The starting design is a nanobody directed at a plasmid stabilization system protein. Every structure and binding effect described here comes from computation, with nothing measured.

Target sequence: MIKYQIVADPRVANDLKEARDFLTSRRKGYGSKFLKEYKALLKTLQSNPEFQLRYKNIHCLPLKTFRYMVHFTVDIPNKTVHIYAVLSTHQNPNKHWL

Starting nanobody: QVQLQESGGGLVQAGGSLRLSCAASGTTISDLWMGWYRQAPGKERELVAGIYNDGGTNYADSVKSRFTISRDNAKNTVYLQMNSLKPEDTAVYYCAAFDFSKPGKMYWGQGTQVTVSS

Co-folded model of the target and the binder:
């Protein structure tokens, strides 16, 4: 089984922090559940042996519970998944949602 | 095995409408996230619309208010109603399904061409 590396764009750290802080402000524990779902999706992207044949273009996949999408590309020659954004798709979120 | 079959694409004049259908077989869609992606020549594939199993929806900003995703679980089918079409909506549209209970399993249709003329 080929395991791809994950490389996140520096902006993704901010995306994750904003989502975590927003969700924690809504309900205790939601921020950590969000991060758990994000990490589970990353493991999925790393471990799919057919991934390079089916996901070679820019892709956007949903988280299970929270209405966030993970945006990524696949670099097949270097066996790397590049995460470039983690965004809510229901609004033009700003910090007022907090 | 899960199969997704798109239909309803074609050539349409700008300002017109099309309704895409995606019929699923080999599974029931009632527990799945379903989505429509599109890919124009020379561009990356992008998510257009998604619908969760509980009916919650999301849309790309470029299609918001013009496109509507819906599901009919009894017919095992997902739809994309596309109104006020623009030439920049020209693309191959792909139906997709994501099964959260099977990590990393995403299913794709073969695509249907939508061409919007000026």
């Amino acid at each position: 089984m080929i395991k791809y590396q994950i490389v996140a764009d520096p902006r993704v750290a901010n995306d994750l922090k904003e989502a975590r802080d927003f969700l924690t402000s809504r309900r205790k524990g939601y921020g950590s559940k969000f991060l758990k779902e994000y990490k589970a999706l990353l493991k999925t992207l790393q471990s799919n042996p057919e991934f390079q044949l089916r996901y070679k273009n820019i892709h956007c996949l949903p988280l299970k519970t929270f209405r966030y999408m993970v945006h990524f590309t696949v670099d097949i020659p270097n066996k790397t998944v590049h995460i470039y954004a983690v965004l809510s798709t229901h609004q033009n979120p700003n910090k007022h949602w907090l | 095995q899960v199969q997704l079959q798109e239909s309803g694409g074609g050539l349409v004049q700008a300002g017109g409408s099309l309704r895409l259908s995606c019929a699923a077989s080999g599974t029931t869609i009632s527990d799945l996230w379903m989505g429509w992606y599109r890919q124009a020549p020379g561009k990356e594939r992008e998510l257009v619309a998604g619908i969760y199993n509980d009916g919650g929806t999301n849309y790309a900003d470029s299609v918001k208010s013009r496109f509507t995703i819906s599901r009919d679980n009894a017919k095992n089918t997902v739809y994309l109603q596309m109104n006020s079409l623009k030439p920049e909506d020209t693309a191959v549209y792909y139906c997709a399904a994501f099964d959260f209970s099977k990590p990393g399993k995403m299913y794709w249709g073969q695509g249907t061409q939508v061409t919007v003329s000026s």

Numbering runs sequentially along each chain, without an antibody scheme. The nanobody's Trp33 (CDR1), Phe98 and Phe100 (CDR3) gather around the target's Pro62. In CDR2, Tyr52 hydrogen-bonds to the backbone of target Leu63, Asp54 forms a salt bridge with target Arg67, and Asn58 rests on target Thr89. In CDR3, Gly104 and Met106 meet the target's Asn48 and Leu61, respectively. Framework residues Tyr37, Arg45, Leu47 and Trp108 also touch the target.

Each step changes the nanobody and compares it with the reference, the best design up to that point.

## Step 1

Q: Is D54N/G56A a predicted gain or loss for binding?

A: Seemingly a loss, with no reliable pose. In CDR2, Asp54 pairs with the target's Arg67, which Gly56 only grazes. Asparagine keeps the shape but removes the charge, while alanine restricts the backbone. Either could be responsible.

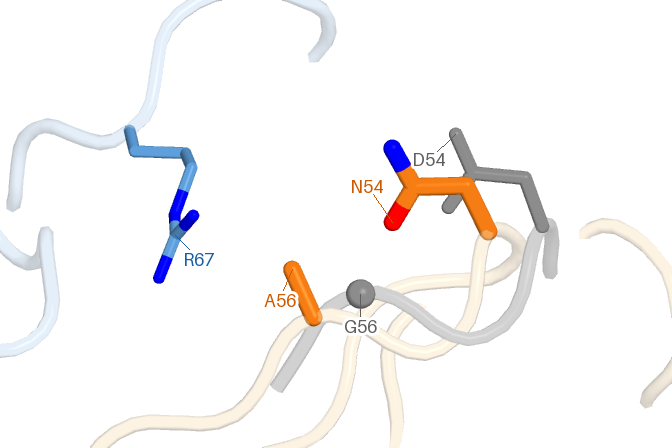
D54N/G56A beside target Arg67, with old side chains in gray, new ones in orange and target residues in blue. In every panel, a dashed line is a polar contact in that particular model; the description keeps to bonds found in a majority of the models.

## Step 2

Q: Is F100E predicted to bind better, worse or the same as the reference?

A: Worse, and its placement is uncertain. Phe100 lies against the target's Pro62, Leu63 and Lys64. Glutamate might seem a partner for that lysine, but the ring's nonpolar packing apparently matters more.

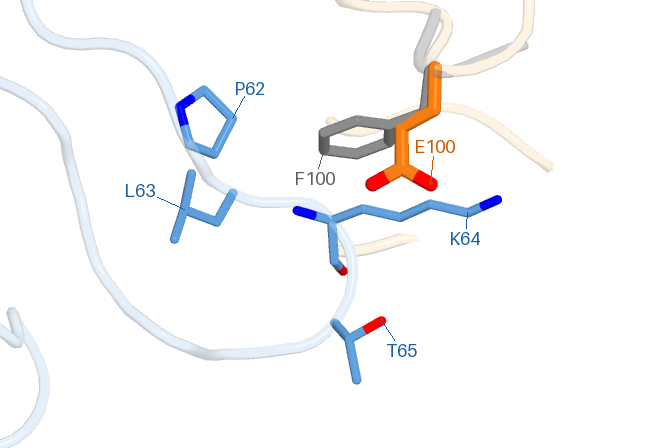
F100E laid onto the reference pose, near target Pro62, Leu63 and Lys64.

## Step 3

Q: Is predicted binding lost with W33L/N58Q?

A: Yes, it declines, and no dependable complex emerges. Leucine offers the target's Pro62 less surface than Trp33 does, and glutamine lengthens the side chain resting on target Thr89. Their effects cannot be separated.

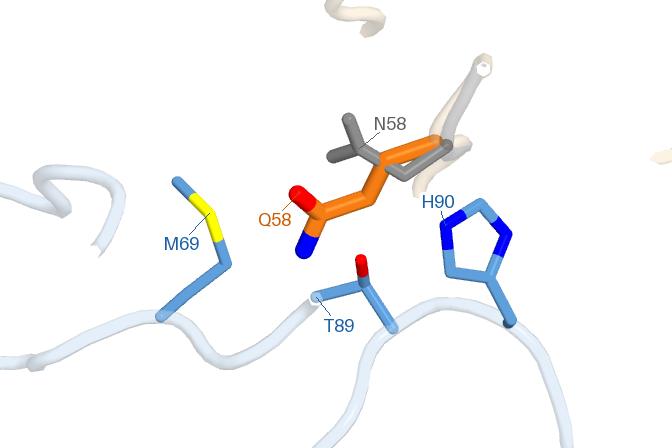
N58Q laid onto the reference pose, near target Met69, Thr89 and His90.

## Step 4

Q: With F98L/F100L, is the binder expected to become less sticky?

A: Yes, less sticky, with no convincing pose. Both CDR3 rings contact the target's Pro62. Leucine is also hydrophobic, so the result suggests that size or a flat aromatic face matters in at least one position.

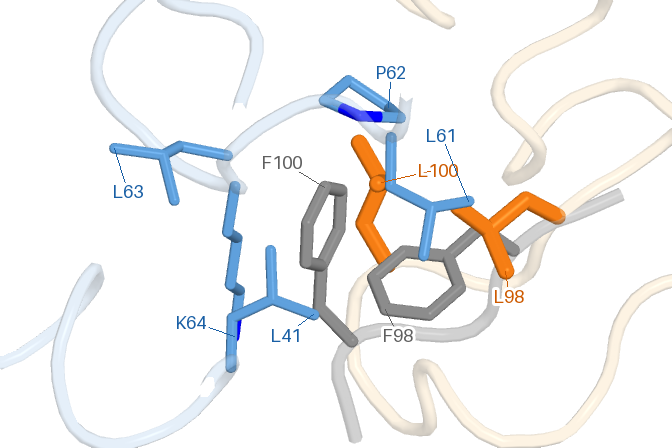
F98L/F100L near target Leu61, Pro62, Leu63 and Lys64.

## Step 5

Q: Does G104P/M106F come out as a computed gain or loss?

A: Seemingly a gain, and it becomes the reference. Pro104 keeps glycine's backbone hydrogen bond to the target's Asn48 and adds packing on its helix residue Thr44. Where Met106 meets only target Leu61, Phe106 also reaches Phe51 and Ile58, plausibly filling that hydrophobic patch better. The nanobody's Trp108 trades target Tyr55 for Asn57, and its Leu47 leaves target Met69. Neither change can claim the credit alone.

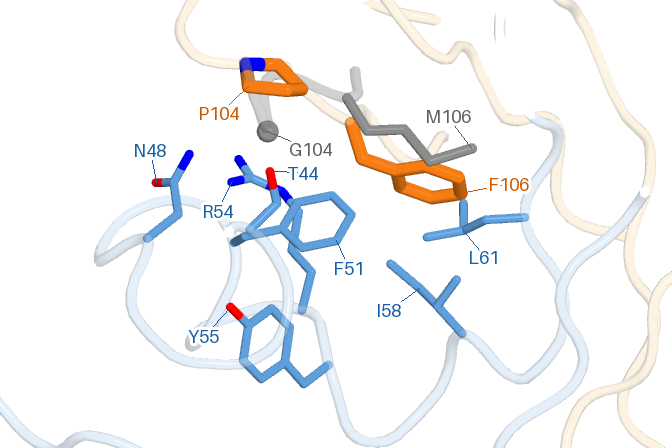
G104P/M106F among target Thr44, Asn48, Phe51, Ile58 and Leu61.

## Step 6

Q: Is Y52N modelled as better, worse or the same?

A: Worse, with no settled binding position. Tyr52 packs against the target's Pro62 and Arg67 and hydrogen-bonds to its Leu63 backbone. Asparagine can form hydrogen bonds too, but is probably too short to replace the ring.

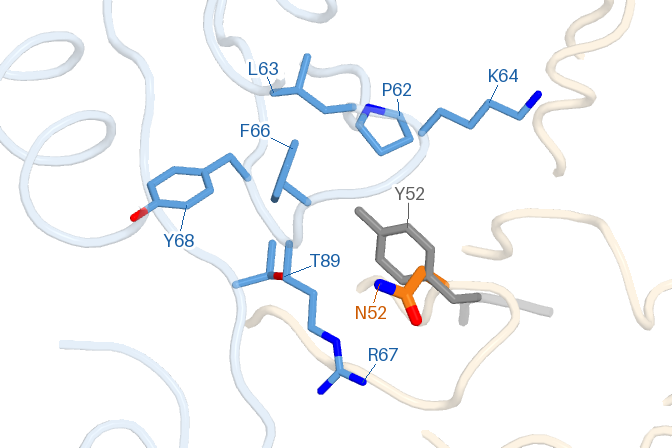
Y52N near target Pro62, Leu63 and Arg67.

## Step 7

Q: Does F106E/Y107E cost any predicted binding?

A: Yes, binding declines, and the pose is unreliable. Tyr107 has no consistent target contact, whereas Phe106 sits among the target's Phe51, Ile58 and Leu61. A charge in that greasy patch is the likelier cause, though Glu107 may contribute.

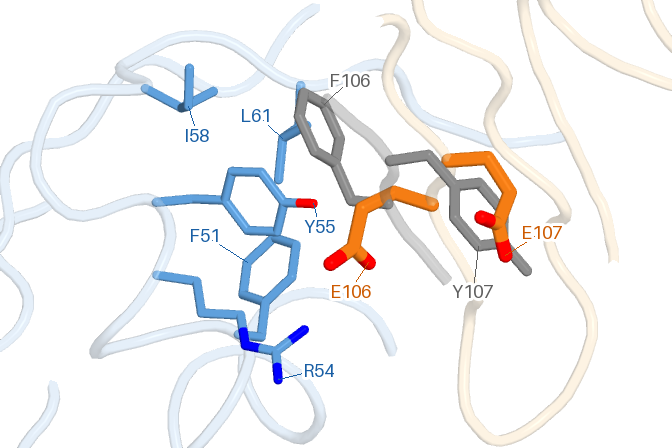
F106E/Y107E near target Phe51, Ile58 and Leu61.

## Step 8

Q: Should F100Y/F106M make the modelled binder less sticky?

A: Yes, less sticky. Tyr100 keeps phenylalanine's contacts and adds a hydrogen bond to the target's Leu63 backbone. Met106 holds target Phe51 and Leu61 but misses Ile58. The nanobody's Phe98 also leaves target Leu61, and its Trp108 returns from target Asn57 to Tyr55. Thinner packing may outweigh the new bond, but tyrosine is not tested alone.

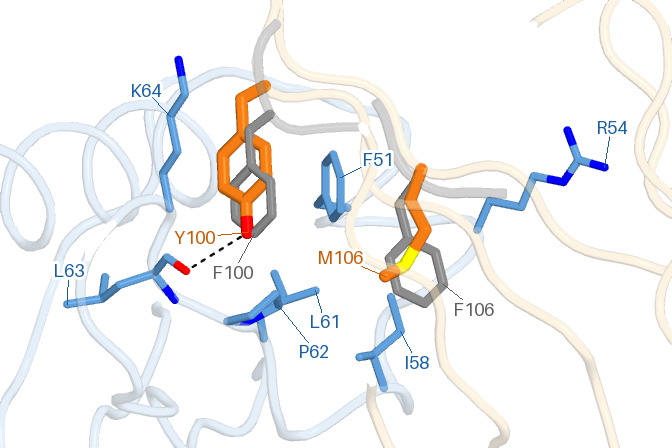
F100Y/F106M with target Phe51, Ile58, Leu61 and Pro62 through Lys64.

## Step 9

Q: Is W33I/F106L a gain or a loss in the predictions?

A: Seemingly a large loss, without a trustworthy pose. Trp33 on the target's Pro62 and Phe106 on its Phe51 patch both give way to smaller, branched side chains. Hydrophobicity alone appears insufficient at one or both sites.

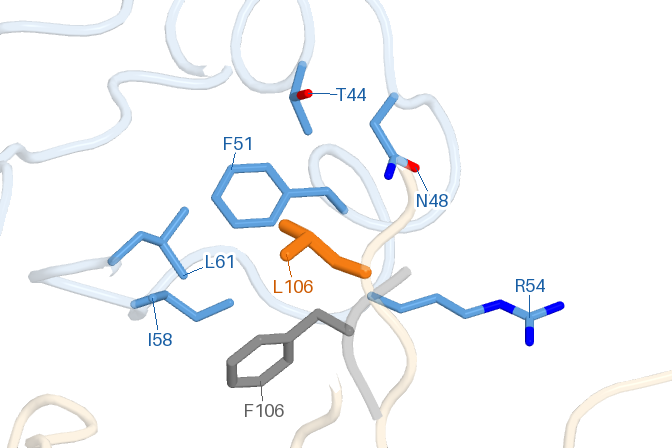
F106L near target Phe51, Ile58 and Leu61.

## Step 10

Q: Is N58D/F100R expected to bind better, worse or the same?

A: Much worse, and no clear placement is found. Asp58 brings a negative charge to the contact with target Thr89. Arg100 replaces a packed ring with a positive charge near target Lys64, which may repel it. Either change could do the damage.

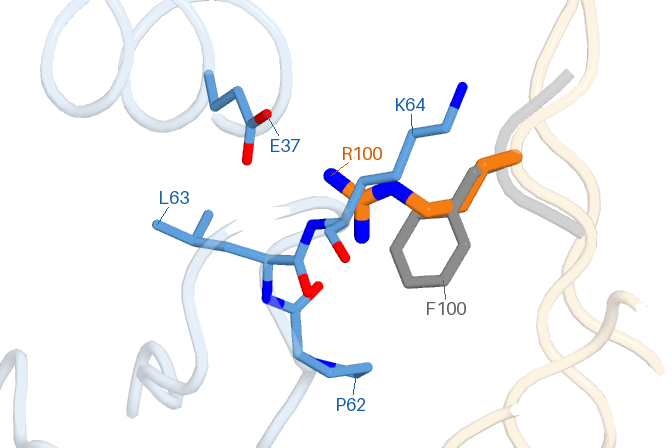
F100R laid onto the reference pose, near target Glu37, Pro62, Leu63 and Lys64.

## Step 11

Q: Is computed binding lost with D54S?

A: Yes, it falls sharply, leaving no credible pose. Serine is polar but neutral and cannot form Asp54's salt bridge with target Arg67. This lone change points to the aspartate as an anchor.

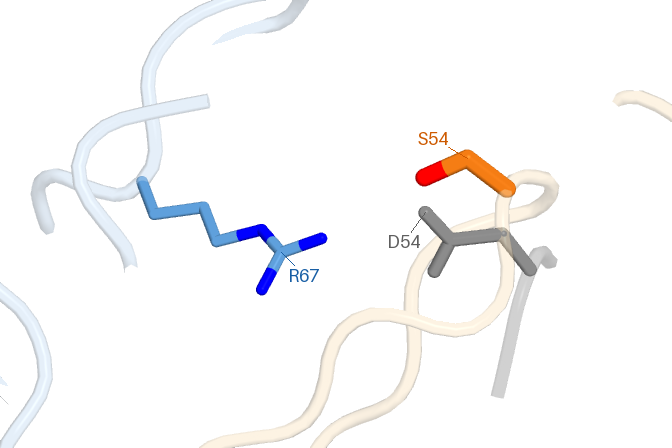
D54S beside target Arg67.

## Step 12

Q: With D54I, is the binder predicted to be less sticky?

A: Yes, far less, with the docking unresolved. Isoleucine offers the target's Arg67 only hydrocarbon. Asparagine, serine and isoleucine all lack aspartate's negative charge, the simplest explanation for their shared decline.

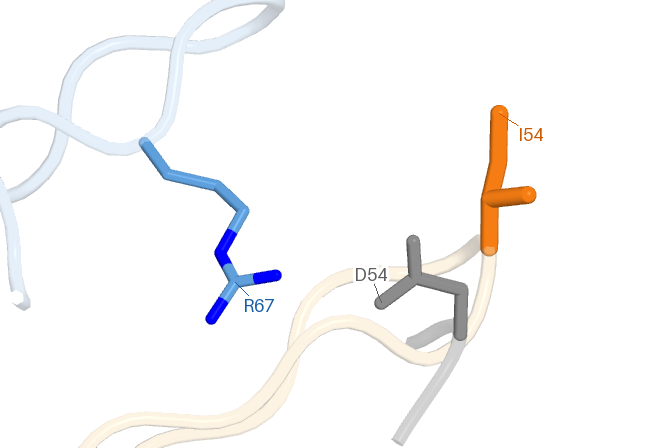
D54I beside target Arg67.

## Step 13

Q: Would Y52D be a gain or a loss for modelled binding?

A: Seemingly a large loss, with no firm pose. Aspartate could in principle attract the target's Arg67, but it gives up the ring that covers both Arg67 and Pro62. This position seems to need surface more than charge.

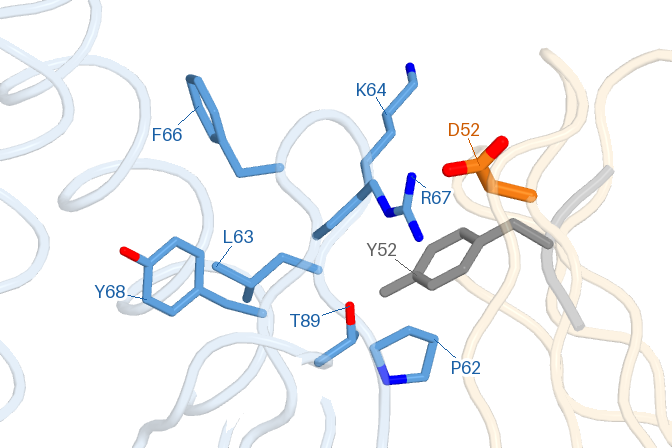
Y52D near target Pro62, Leu63 and Arg67.

## Step 14

Q: Does Y52S leave predicted binding better, worse or the same?

A: Much worse, and the complex is poorly defined. Serine retains a hydroxyl, but on a side chain probably too short to reach the target's Leu63 backbone or cover its Pro62.

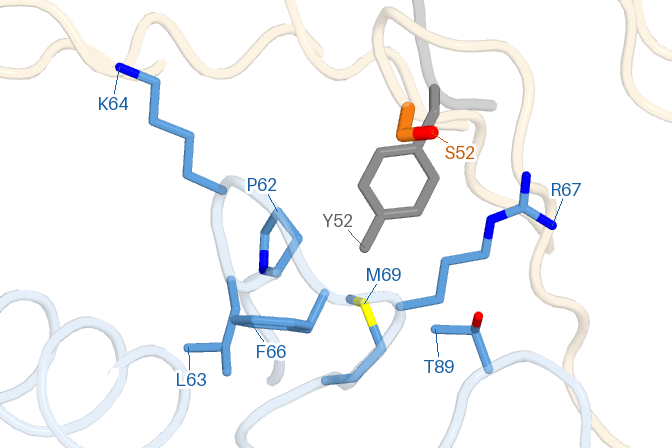
Y52S near target Pro62, Leu63, Arg67 and Met69.

## Step 15

Q: Is binding expected to be lost with F106N?

A: Yes, it declines steeply, with no reliable placement. The target's Phe51, Ile58 and Leu61 side chains offer an amide no hydrogen-bond partners, so asparagine likely substitutes poorly for the ring.

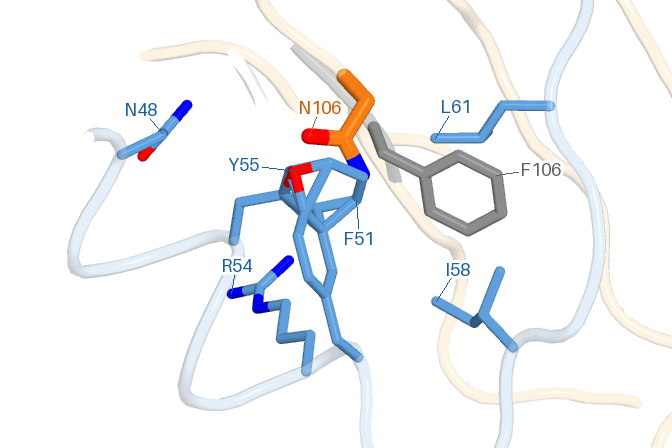
F106N near target Phe51, Ile58 and Leu61.

## Step 16

Q: Does F106S make the binder less sticky in the model?

A: Yes, far less sticky, and its pose is uncertain. Serine would leave the target's Phe51, Ile58 and Leu61 largely uncovered. As with asparagine, the result suggests a need for nonpolar bulk.

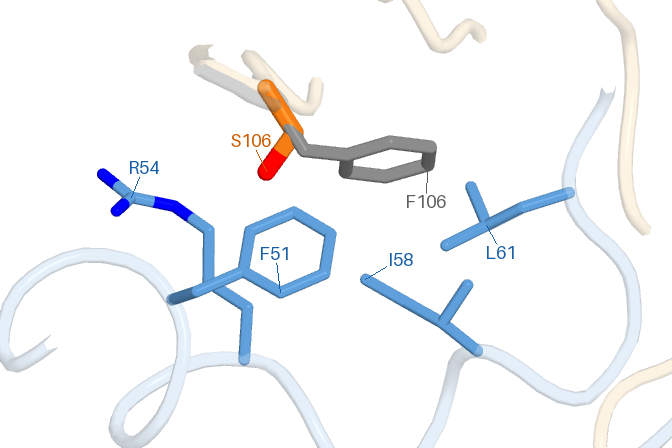
F106S laid onto the reference pose, near target Phe51, Ile58 and Leu61.

## Step 17

Q: Is Y52W a predicted gain or loss?

A: Seemingly a large gain, and it becomes the reference. Trp52 keeps tyrosine's packing on the target's Pro62 and Arg67 and the hydrogen bond to its Leu63 backbone, while extending to Tyr68, Met69 and Thr89. The broader ring probably fills space that tyrosine leaves open, which fits the declines with small residues here. The nanobody's Glu44 loses contact with target His59.

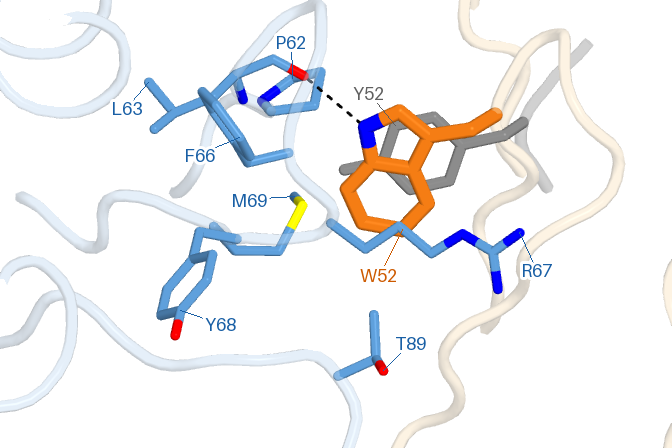
Y52W among target Pro62, Leu63, Arg67, Tyr68, Met69 and Thr89.

## Step 18

Q: Is T57G/P104Q computed to bind better, worse or the same?

A: Better, so both changes carry forward. Gln104 preserves proline's contacts with the target's Thr44 and Asn48 and adds a hydrogen bond to Thr44. In CDR2, Thr57 only brushes target Thr89, and Gly57 makes no lasting contact. Framework residues Tyr37 and Leu47 let go of target Cys60, and Trp108 leaves target Asn57. The new bond may explain the gain, but the changes are not tested apart.

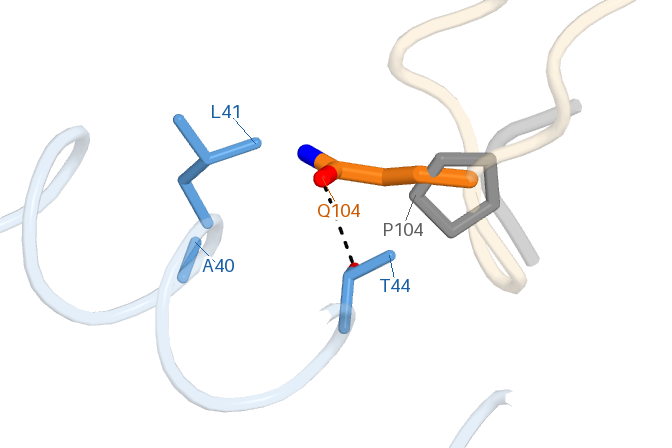
P104Q beside target Ala40, Leu41 and Thr44.

## Step 19

Q: Is modelled binding lost with Q104A/F106Q?

A: Yes, it declines greatly. Ala104 still touches the target's Thr44 but loses the hydrogen bonds to Thr44 and Asn48. Gln106 keeps only target Phe51, giving up Ile58, Leu61 and a backbone hydrogen bond to Tyr55. The nanobody's Phe98 also leaves target Leu61. Its Trp33, Tyr37 and Glu44 gain contacts with target Met69, Cys60 and His59, respectively, apparently too little to compensate.

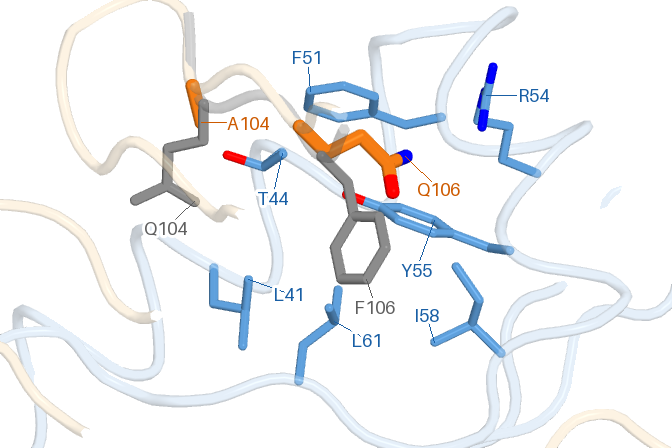
Q104A/F106Q near target Thr44, Phe51, Tyr55, Ile58 and Leu61.

## What the target favors

The best design comes from step 18 and carries Y52W/T57G/G104Q/M106F relative to the start. It is predicted to bind far better than the starting nanobody, with a confidently modelled interface.

Final nanobody: QVQLQESGGGLVQAGGSLRLSCAASGTTISDLWMGWYRQAPGKERELVAGIWNDGGGNYADSVKSRFTISRDNAKNTVYLQMNSLKPEDTAVYYCAAFDFSKPQKFYWGQGTQVTVSS

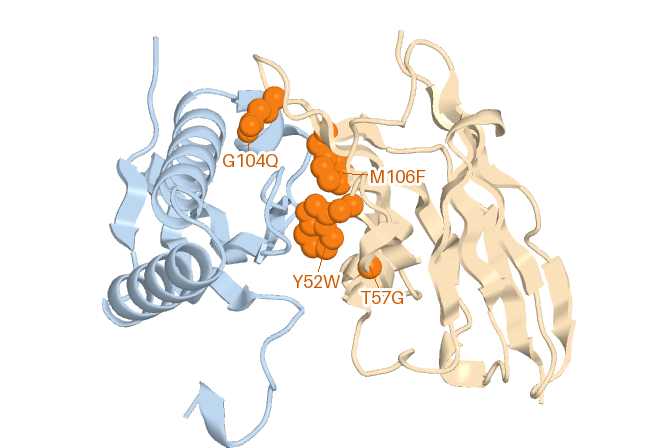
The final complex, with the target in pale blue, the binder in pale orange and side chains that differ from the start as orange spheres.

The predictions favor aromatic rings around the target's Pro62, supplied by the binder's Trp33, Trp52, Phe98 and Phe100. Tryptophan at 52 has the clearest support, combining broad packing with a hydrogen bond to the target's Leu63 backbone. Trp33 and Phe98 are changed only alongside other residues, so their individual importance is less certain.

They also favor phenylalanine at binder position 106 against the target's Phe51, Ile58 and Leu61, and aspartate at 54 opposite its Arg67. Glutamine at 104 appears to suit the target's Thr44, though it arrives together with Gly57. Framework contacts seem more negotiable, since several disappear as the design improves.

The changes to avoid, on these predictions, are small polar residues at binder positions 52 and 106, a charge in place of Phe100, and removal of the negative charge at 54. Swapping the interface rings for leucine or isoleucine also fares poorly in every combination tried.